# Side-chain edits in a minibinder against precorrin-2 dehydrogenase

The target is precorrin-2 dehydrogenase from Bacteroidota.

Target sequence: MEKNYLPIAINIAGEKILIIGGGQSAWSKIQILKRFDAYVEVIALEVCDEIKNSDVPYTVKAYEKVDLKGFLMFYSCTNNPELDAQIARDGRNAGVLVNIHDQPALCQFVSPAIYQDGDIRVAVSSNAKDVYASIRIRNEIKNFLETKTLKE

Starting binder sequence: SNRDYLVSFLRRYRPTVSEEAIASFYALMQESGLAELEIENFDDFEQFFRQFIRKRYGLKDDSEFNYFMRRALQ

Here is the predicted structure of the unmutated complex.
Amino acid sequence: MEKNYLPIAINIAGEKILIIGGGQSAWSKIQILKRFDAYVEVIALEVCDEIKNSDVPYTVKAYEKVDLKGFLMFYSCTNNPELDAQIARDGRNAGVLVNIHDQPALCQFVSPAIYQDGDIRVAVSSNAKDVYASIRIRNEIKNFLETKTLKE
Amino acid sequence: SNRDYLVSFLRRYRPTVSEEAIASFYALMQESGLAELEIENFDDFEQFFRQFIRKRYGLKDDSEFNYFMRRALQ
Repeated sequence: MEKNYLPIAINIAGEKILIIGGGQSAWSKIQILKRFDAYVEVIALEVCDEIKNSDVPYTVKAYEKVDLKGFLMFYSCTNNPELDAQIARDGRNAGVLVNIHDQPALCQFVSPAIYQDGDIRVAVSSNAKDVYASIRIRNEIKNFLETKTLKE
Repeated sequence: SNRDYLVSFLRRYRPTVSEEAIASFYALMQESGLAELEIENFDDFEQFFRQFIRKRYGLKDDSEFNYFMRRALQ
């Protein structure tokens, strides 16, 4: 069945977000989440230098189902499809929102292309169909808003 | 830069990726007018590049993409 993503804004105040994996993909998601003052924790077998040098708490360990307890949502950034499928099932069973990196069939949510100016947050999504369109339209909106602001 | 993002992405598939391979993929992006696309972070780049390659080579899913990348970077 084809995925159909409803645009929403979710309140993350007081919530915990989990990253499973410690590589460049994990670091990229952390950087996005920190733009929104999210509280993030990492578990991974190996953790890249960028994460080690950040203020994000991490634990070097293998994934276990109990690790999902208390989290609103998670991103899994592993290179193991069977583990990813297990993690996705565990998340759904525990009522934790699931994102699996590069596995859209397993995801309950995806990241849009985001432009942020103070409290204004513009999210462009193509229902996960066309990343070019999402990025280009986000850039066009950004340029429109920044040019209009400068002319004021 | 998009070239730096490309290098980081290709090293996922082959840590010792050659400069020649990097230049070839970057040239494909330039040829398509996509090398100058403003991309704010590595996550956006990964999604963009995966879509670009899958569309260009008719790859139907992530398994075919991964196989293609491993062979292309041998």

Every structure and every effect on binding described here is a computed prediction, not a measurement.

## 1. Mutant D43E

Binder Asp43, in helix 3, forms a salt bridge with target Lys29, a backbone hydrogen bond to Ser28 and a contact with Ile32. With D43E, the predicted grip on the target is looser than before. The mutant cannot be placed on the target reliably, so its contacts offer no explanation, although the longer side chain may fit poorly. The starting design remains the parent sequence.

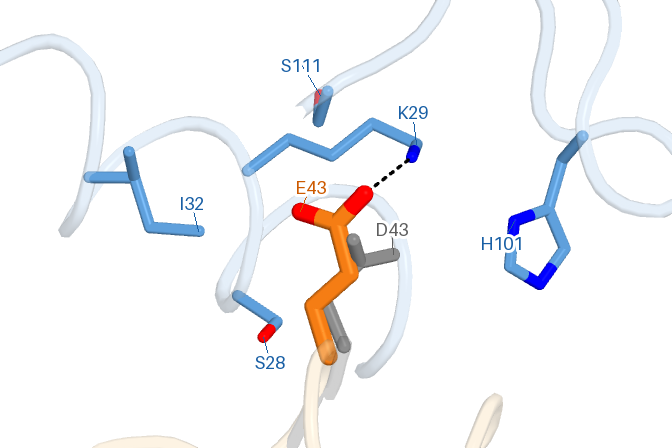
D43E near target Ser28, Lys29 and Ile32, with the old side chain gray, the new one orange and target residues blue. Only one of the repeated predictions is pictured each time, with dashes for its possible hydrogen bonds; the text follows the consensus of the predictions, so the two can differ.

## 2. Mutant D62S

Binder Asp62, in helix 4, rests against target Asp102. The prediction places D62S far above the parent sequence. Ser62 still touches Asp102, while binder Glu46 and Arg50 gain contacts with target His101 and binder Gln51 lets go of target Asp130.

The likely cause is relief of repulsion between neighboring carboxylates, since serine stays small and polar but carries no charge. D62S is carried forward.

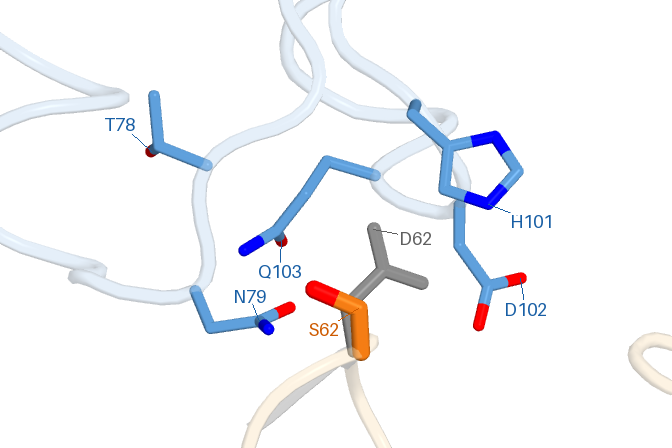
D62S near target His101, Asp102 and Gln103, with the old binder superimposed on the new pose.

## 3. Mutant F48V

Binder Phe48, in helix 3, only grazes target Val131, Tyr132 and Ile135. The model indicates that F48V strengthens the interface. Val48 settles against Tyr132, and binder Glu38 and Glu40 gain salt bridges to target Lys142 and Arg35, respectively, although binder Asp43 loses some packing.

A compact aliphatic side chain probably fits this hydrophobic patch more easily than a rigid aromatic ring. F48V joins D62S in the parent sequence.

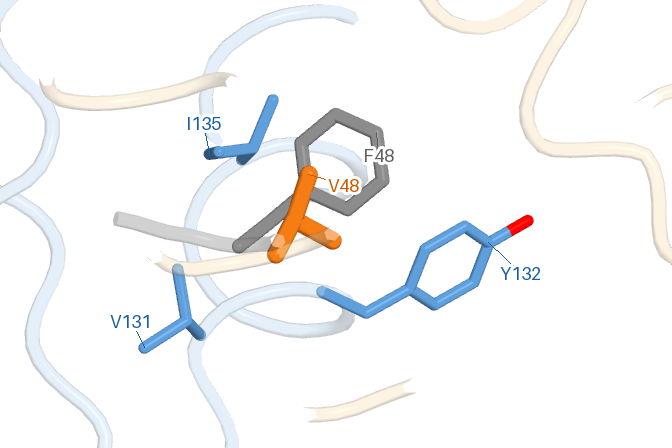
F48V beside target Val131, Tyr132 and Ile135.

## 4. Mutant K55I

Binder Lys55, in helix 3, makes marginal contact with target Asp130. The binder carrying K55I matches the parent sequence in predicted binding. Ile55 finds no lasting partner on the target. The lysine's charge apparently contributes little from the edge of the interface, and the edit is not kept.

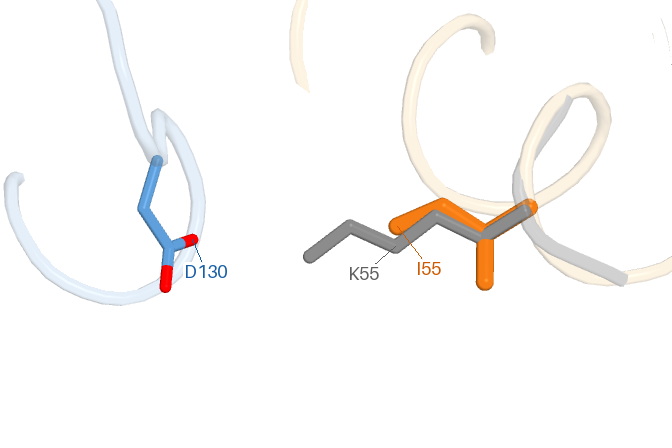
K55I with target Asp130.

## 5. Mutant N41H

Binder Asn41, in the loop before helix 3, lies against target Ile32. N41H is computed to be neutral for binding. His41 meets the same isoleucine, suggesting that the ring offers this nonpolar side chain little more than the amide does. The parent sequence keeps Asn41.

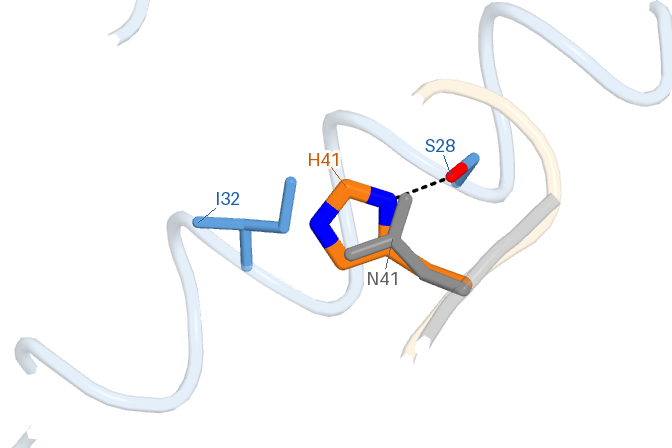
N41H near target Ser28 and Ile32.

## 6. Mutant R54K

Binder Arg54, in helix 3, has no consistent contact with the target. Modelled engagement of the target persists unchanged with R54K. Lys54 just brushes target Asp102. Elsewhere, binder Asp44 gains a salt bridge to target Arg138 as binder Glu40 loses its bridge to target Arg35. Position 54 seems too peripheral for the choice of cation to matter, and Arg54 stays.

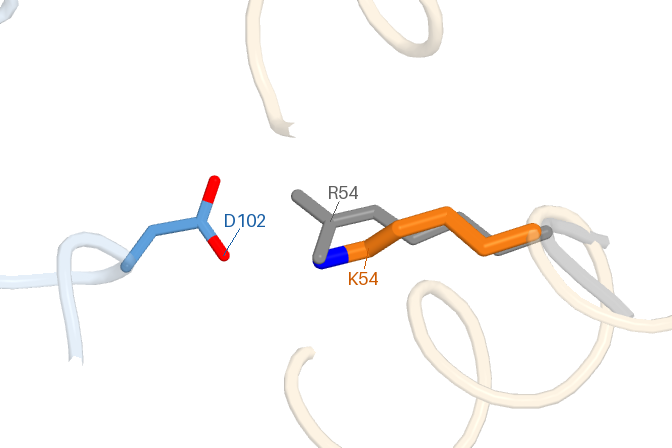
R54K with target Asp102.

## 7. Mutant Q47M

Binder Gln47, in helix 3, leans on target Val131. The Q47M mutant's predicted grip is no tighter or looser than before. Met47 keeps that contact, and binder Val48 now reaches Val131 as well. Glutamine's methylene groups may already supply the packing available here. The edit is set aside.

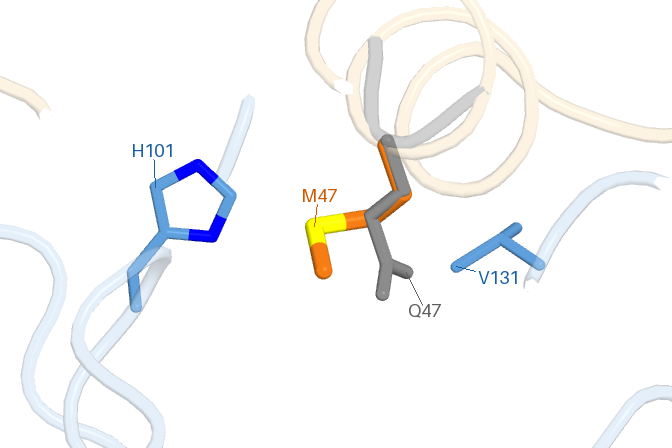
Q47M near target His101 and Val131.

## 8. Mutant R54H

This edit puts histidine in place of binder Arg54, the helix 3 residue without a regular target partner. The calculation places R54H level with the parent sequence. His54 likewise makes no sustained contact, and the salt bridges of binder Asp44 and Glu40 shift as in R54K. Tolerance of a mostly uncharged ring suggests that positive charge is dispensable here. The parent sequence is unchanged.

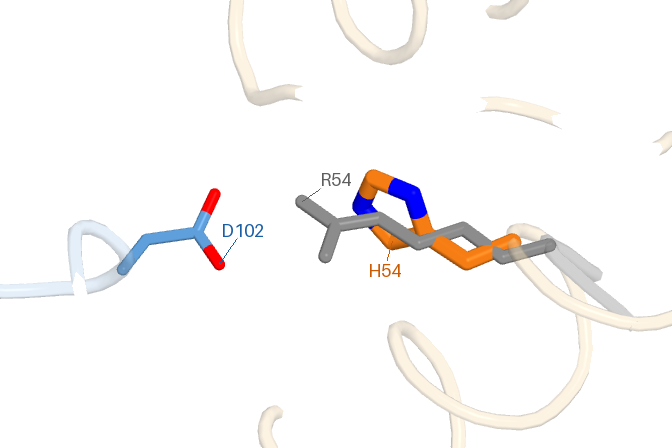
R54H with target Asp102.

## 9. Mutant N41M

Methionine replaces binder Asn41, the loop residue touching target Ile32. According to the model, N41M leaves the strength of the interface intact. Met41 spans target Ile32 and Arg35, and binder Asp43 packs more extensively. However, Asp43 loses its hydrogen bond to target Ser28, and binder Glu40 its salt bridge to target Arg138. Gains and losses plausibly cancel, and the edit is not adopted.

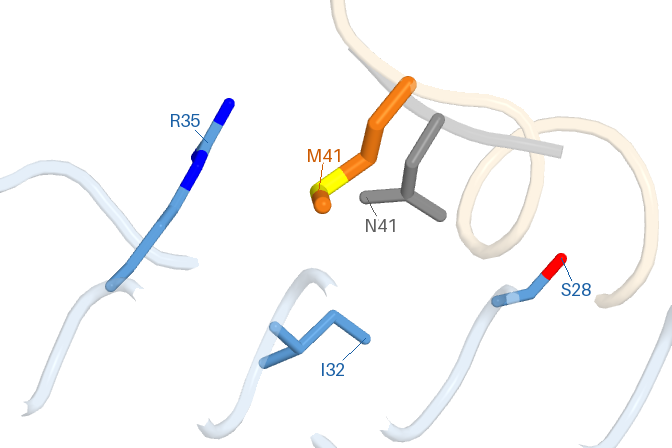
N41M near target Ser28, Ile32 and Arg35.

## 10. Mutant D44E

In the parent sequence, binder Asp44 of helix 3 sits against target Ile135. D44E is a predicted gain for binding. Glu44 retains that contact and forms a salt bridge with target Arg138, while binder Val48 extends its packing to target Val131 and Ile135. Polar contacts with target Ser28, Arg35 and Asp130 are lost.

Aspartate also reaches Arg138 in the position 54 mutants, without predicted benefit, so the bridge alone is an incomplete explanation. The extra methylene may allow a better-placed ion pair along with fuller hydrophobic packing. D44E enters the parent sequence alongside F48V and D62S.

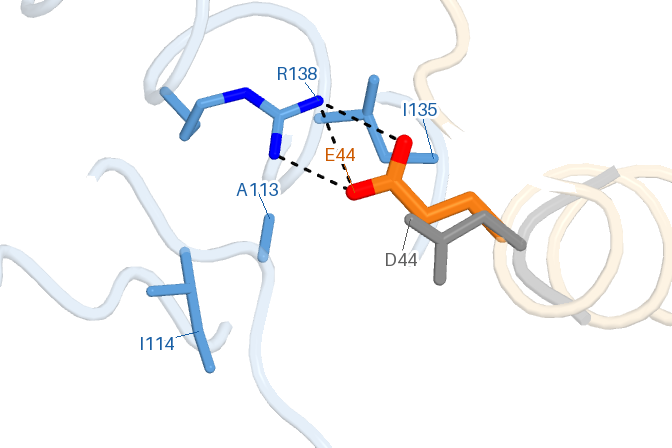
D44E near target Ala113, Ile114, Ile135 and Arg138.

## 11. Mutant E44W

Binder Glu44, which touches target Ile135 and pairs with Arg138, becomes tryptophan. The binder carrying E44W falls far short of the parent sequence in predicted binding. The indole contacts target Ser111, Pro112, Ala113, Val131 and Ile135, but the salt bridge is gone. Binder Glu38 and Glu40 also lose their packing against target Asn139 and Arg138, respectively.

Broader contact apparently cannot make up for the missing charge, and the bulky ring may disturb the neighboring loop. Glu44 is retained.

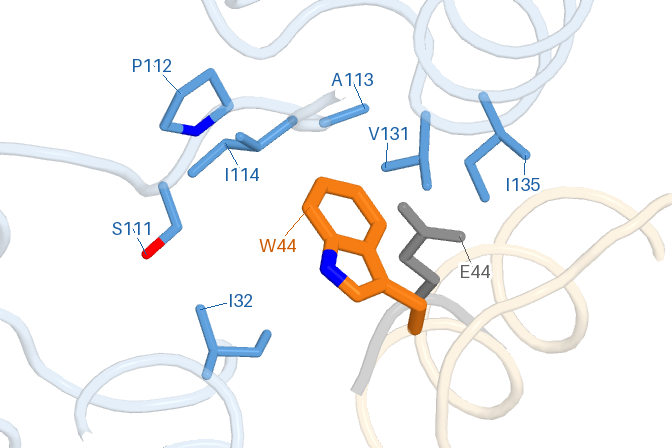
E44W among target Ser111, Pro112, Ala113, Val131 and Ile135.

## 12. Mutant V48A

Binder Val48, in helix 3, now nestles against target Val131, Tyr132 and Ile135. Predicted engagement of the target holds steady with V48A. Ala48 touches only Val131, and binder Leu34 loses contact with Tyr132. Since alanine serves about as well, the earlier gain from F48V probably owes more to removing the ring than to valine's own contacts. Val48 stays.

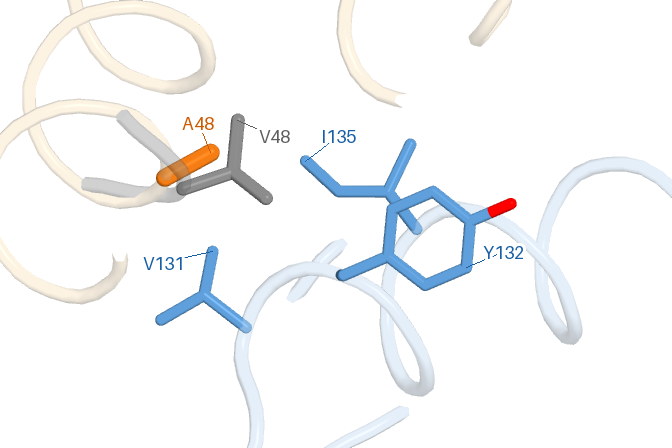
V48A beside target Val131, Tyr132 and Ile135.

## 13. Mutant E40G

Binder Glu40, in the loop before helix 3, forms salt bridges with target Arg138 and Lys142. The E40G mutant's computed grip is about as tight as before. Gly40 only skims Arg138, while hydrogen bonds to target Ser28 and Asp130 return elsewhere. The lost bridges may be redundant, because binder Glu44 and Glu38 pair with the same basic residues. The edit is not carried forward.

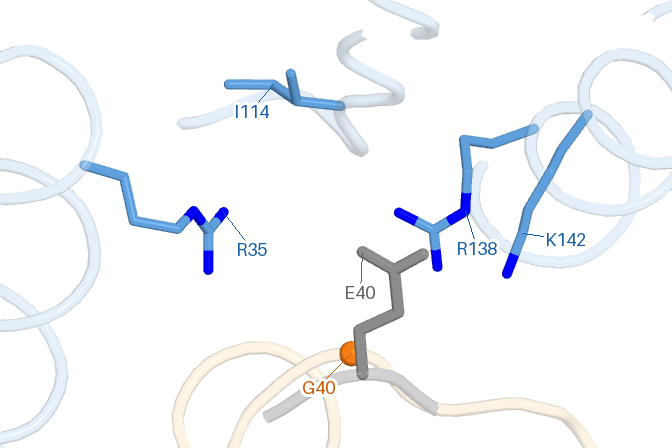
E40G near target Arg35, Arg138 and Lys142.

## 14. Mutant Q51D

Binder Gln51, in helix 3, hydrogen bonds to the backbone of target Lys129 and Val131 and lies against Asp130 and Val131. The prediction ranks Q51D level with the parent sequence. Asp51 keeps the packing and backbone hydrogen bond at Val131, but brings its charge close to Asp130. A carboxylate is a strong hydrogen bond acceptor, which may offset that repulsion. Gln51 remains.

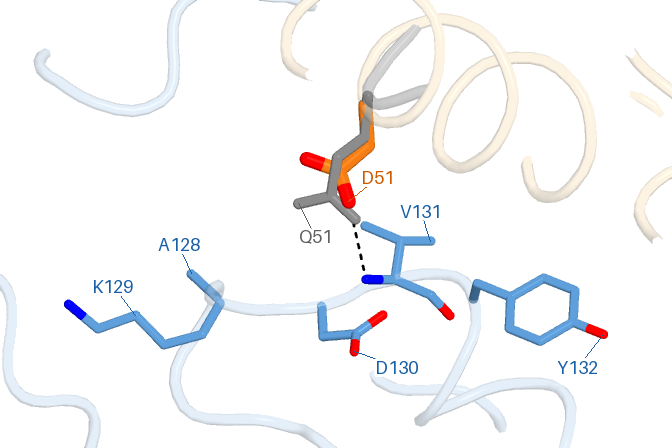
Q51D near target Lys129, Asp130 and Val131.

## 15. Mutant G33F

Binder Gly33, a loop residue, is in glancing contact with target Tyr132. In the model, G33F weakens the interface. Phe33 lies against Tyr132, but binder Leu34 no longer does, and packing at target Asn139 and Ile32 is also lost. The ring may displace its neighbor, or the loop may need a backbone shape that glycine adopts more readily. Gly33 is kept.

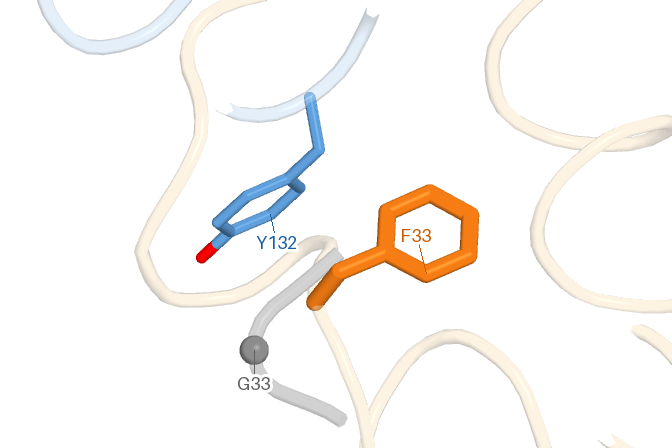
G33F beside target Tyr132.

## 16. Mutant Q51N

This edit shortens binder Gln51, the helix 3 residue bonded to the backbone of target Lys129 and Val131, while keeping its amide. The Q51N mutant underperforms the parent sequence in modelled binding. Asn51 loses those hydrogen bonds and scarcely reaches Val131, and binder Val48 comes away from target Ile135.

Length alone cannot be the reason, since the equally short aspartate is tolerated. Glutamine and aspartate share a hydrogen bond to the Val131 backbone, which is probably the important feature. The edit is dropped.

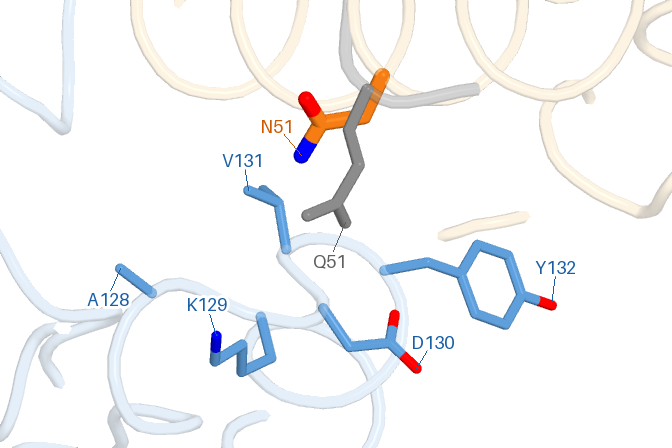
Q51N near target Lys129, Asp130 and Val131.

## 17. Mutant L37R

Binder Leu37, in the loop before helix 3, fits against target Tyr132, Ile135 and Arg136. L37R is a large predicted loss for binding. Arg37 makes no stable target contact, and binder Val48 loses touch with Ile135, although binder Gln51 and Phe52 gain contacts with Tyr132. The edit likely removes a hydrophobic anchor while bringing positive charge toward an already basic helix. Leu37 is retained.

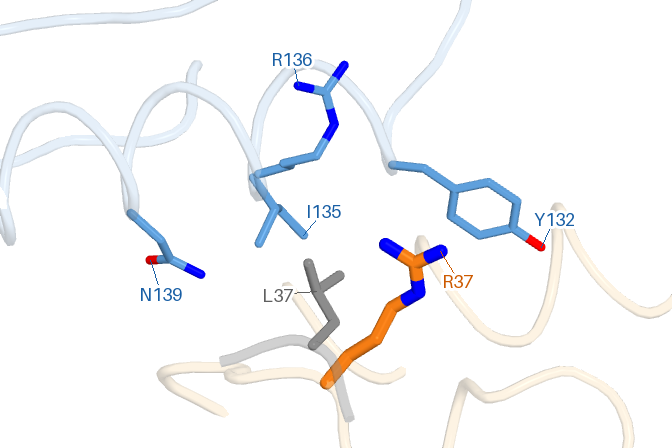
L37R near target Tyr132, Ile135, Arg136 and Asn139.

## The best design and what the target favors

The best design is F48V/D44E/D62S. Its interface is modelled with confidence, and it is predicted to bind far better than the starting design.

Final sequence: SNRDYLVSFLRRYRPTVSEEAIASFYALMQESGLAELEIENFDEFEQVFRQFIRKRYGLKDSSEFNYFMRRALQ

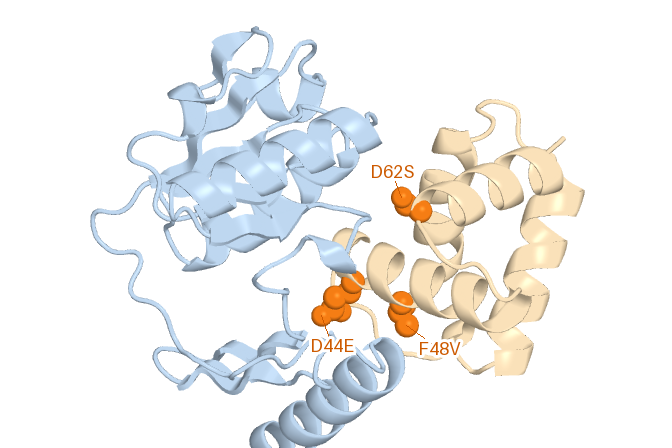
The final complex, with the target pale blue, the binder pale orange and the side chains that differ from the start as orange spheres.

The predictions favor aliphatic side chains of modest size against target Val131, Tyr132 and Ile135: leucine at binder position 37, and valine or alanine at 48. They favor glutamate at 44, paired with target Arg138, and a side chain at 51 that hydrogen bonds to the backbone of target Val131. At 62 they prefer the small, neutral serine, which in the final model hydrogen bonds to the backbone of target Asp102. Aspartate is preferred to glutamate at 43, opposite target Lys29. Binder Glu38, Glu46 and Arg50 also make polar contacts, but no mutant tests their importance.

The same predictions argue against negative charge at binder position 62, arginine at 37, asparagine at 51, and bulky aromatic rings at 33, 44 and 48, even where a ring adds contacts. Binder positions 40, 41, 47, 54 and 55 accept the edits tried with little change in predicted binding.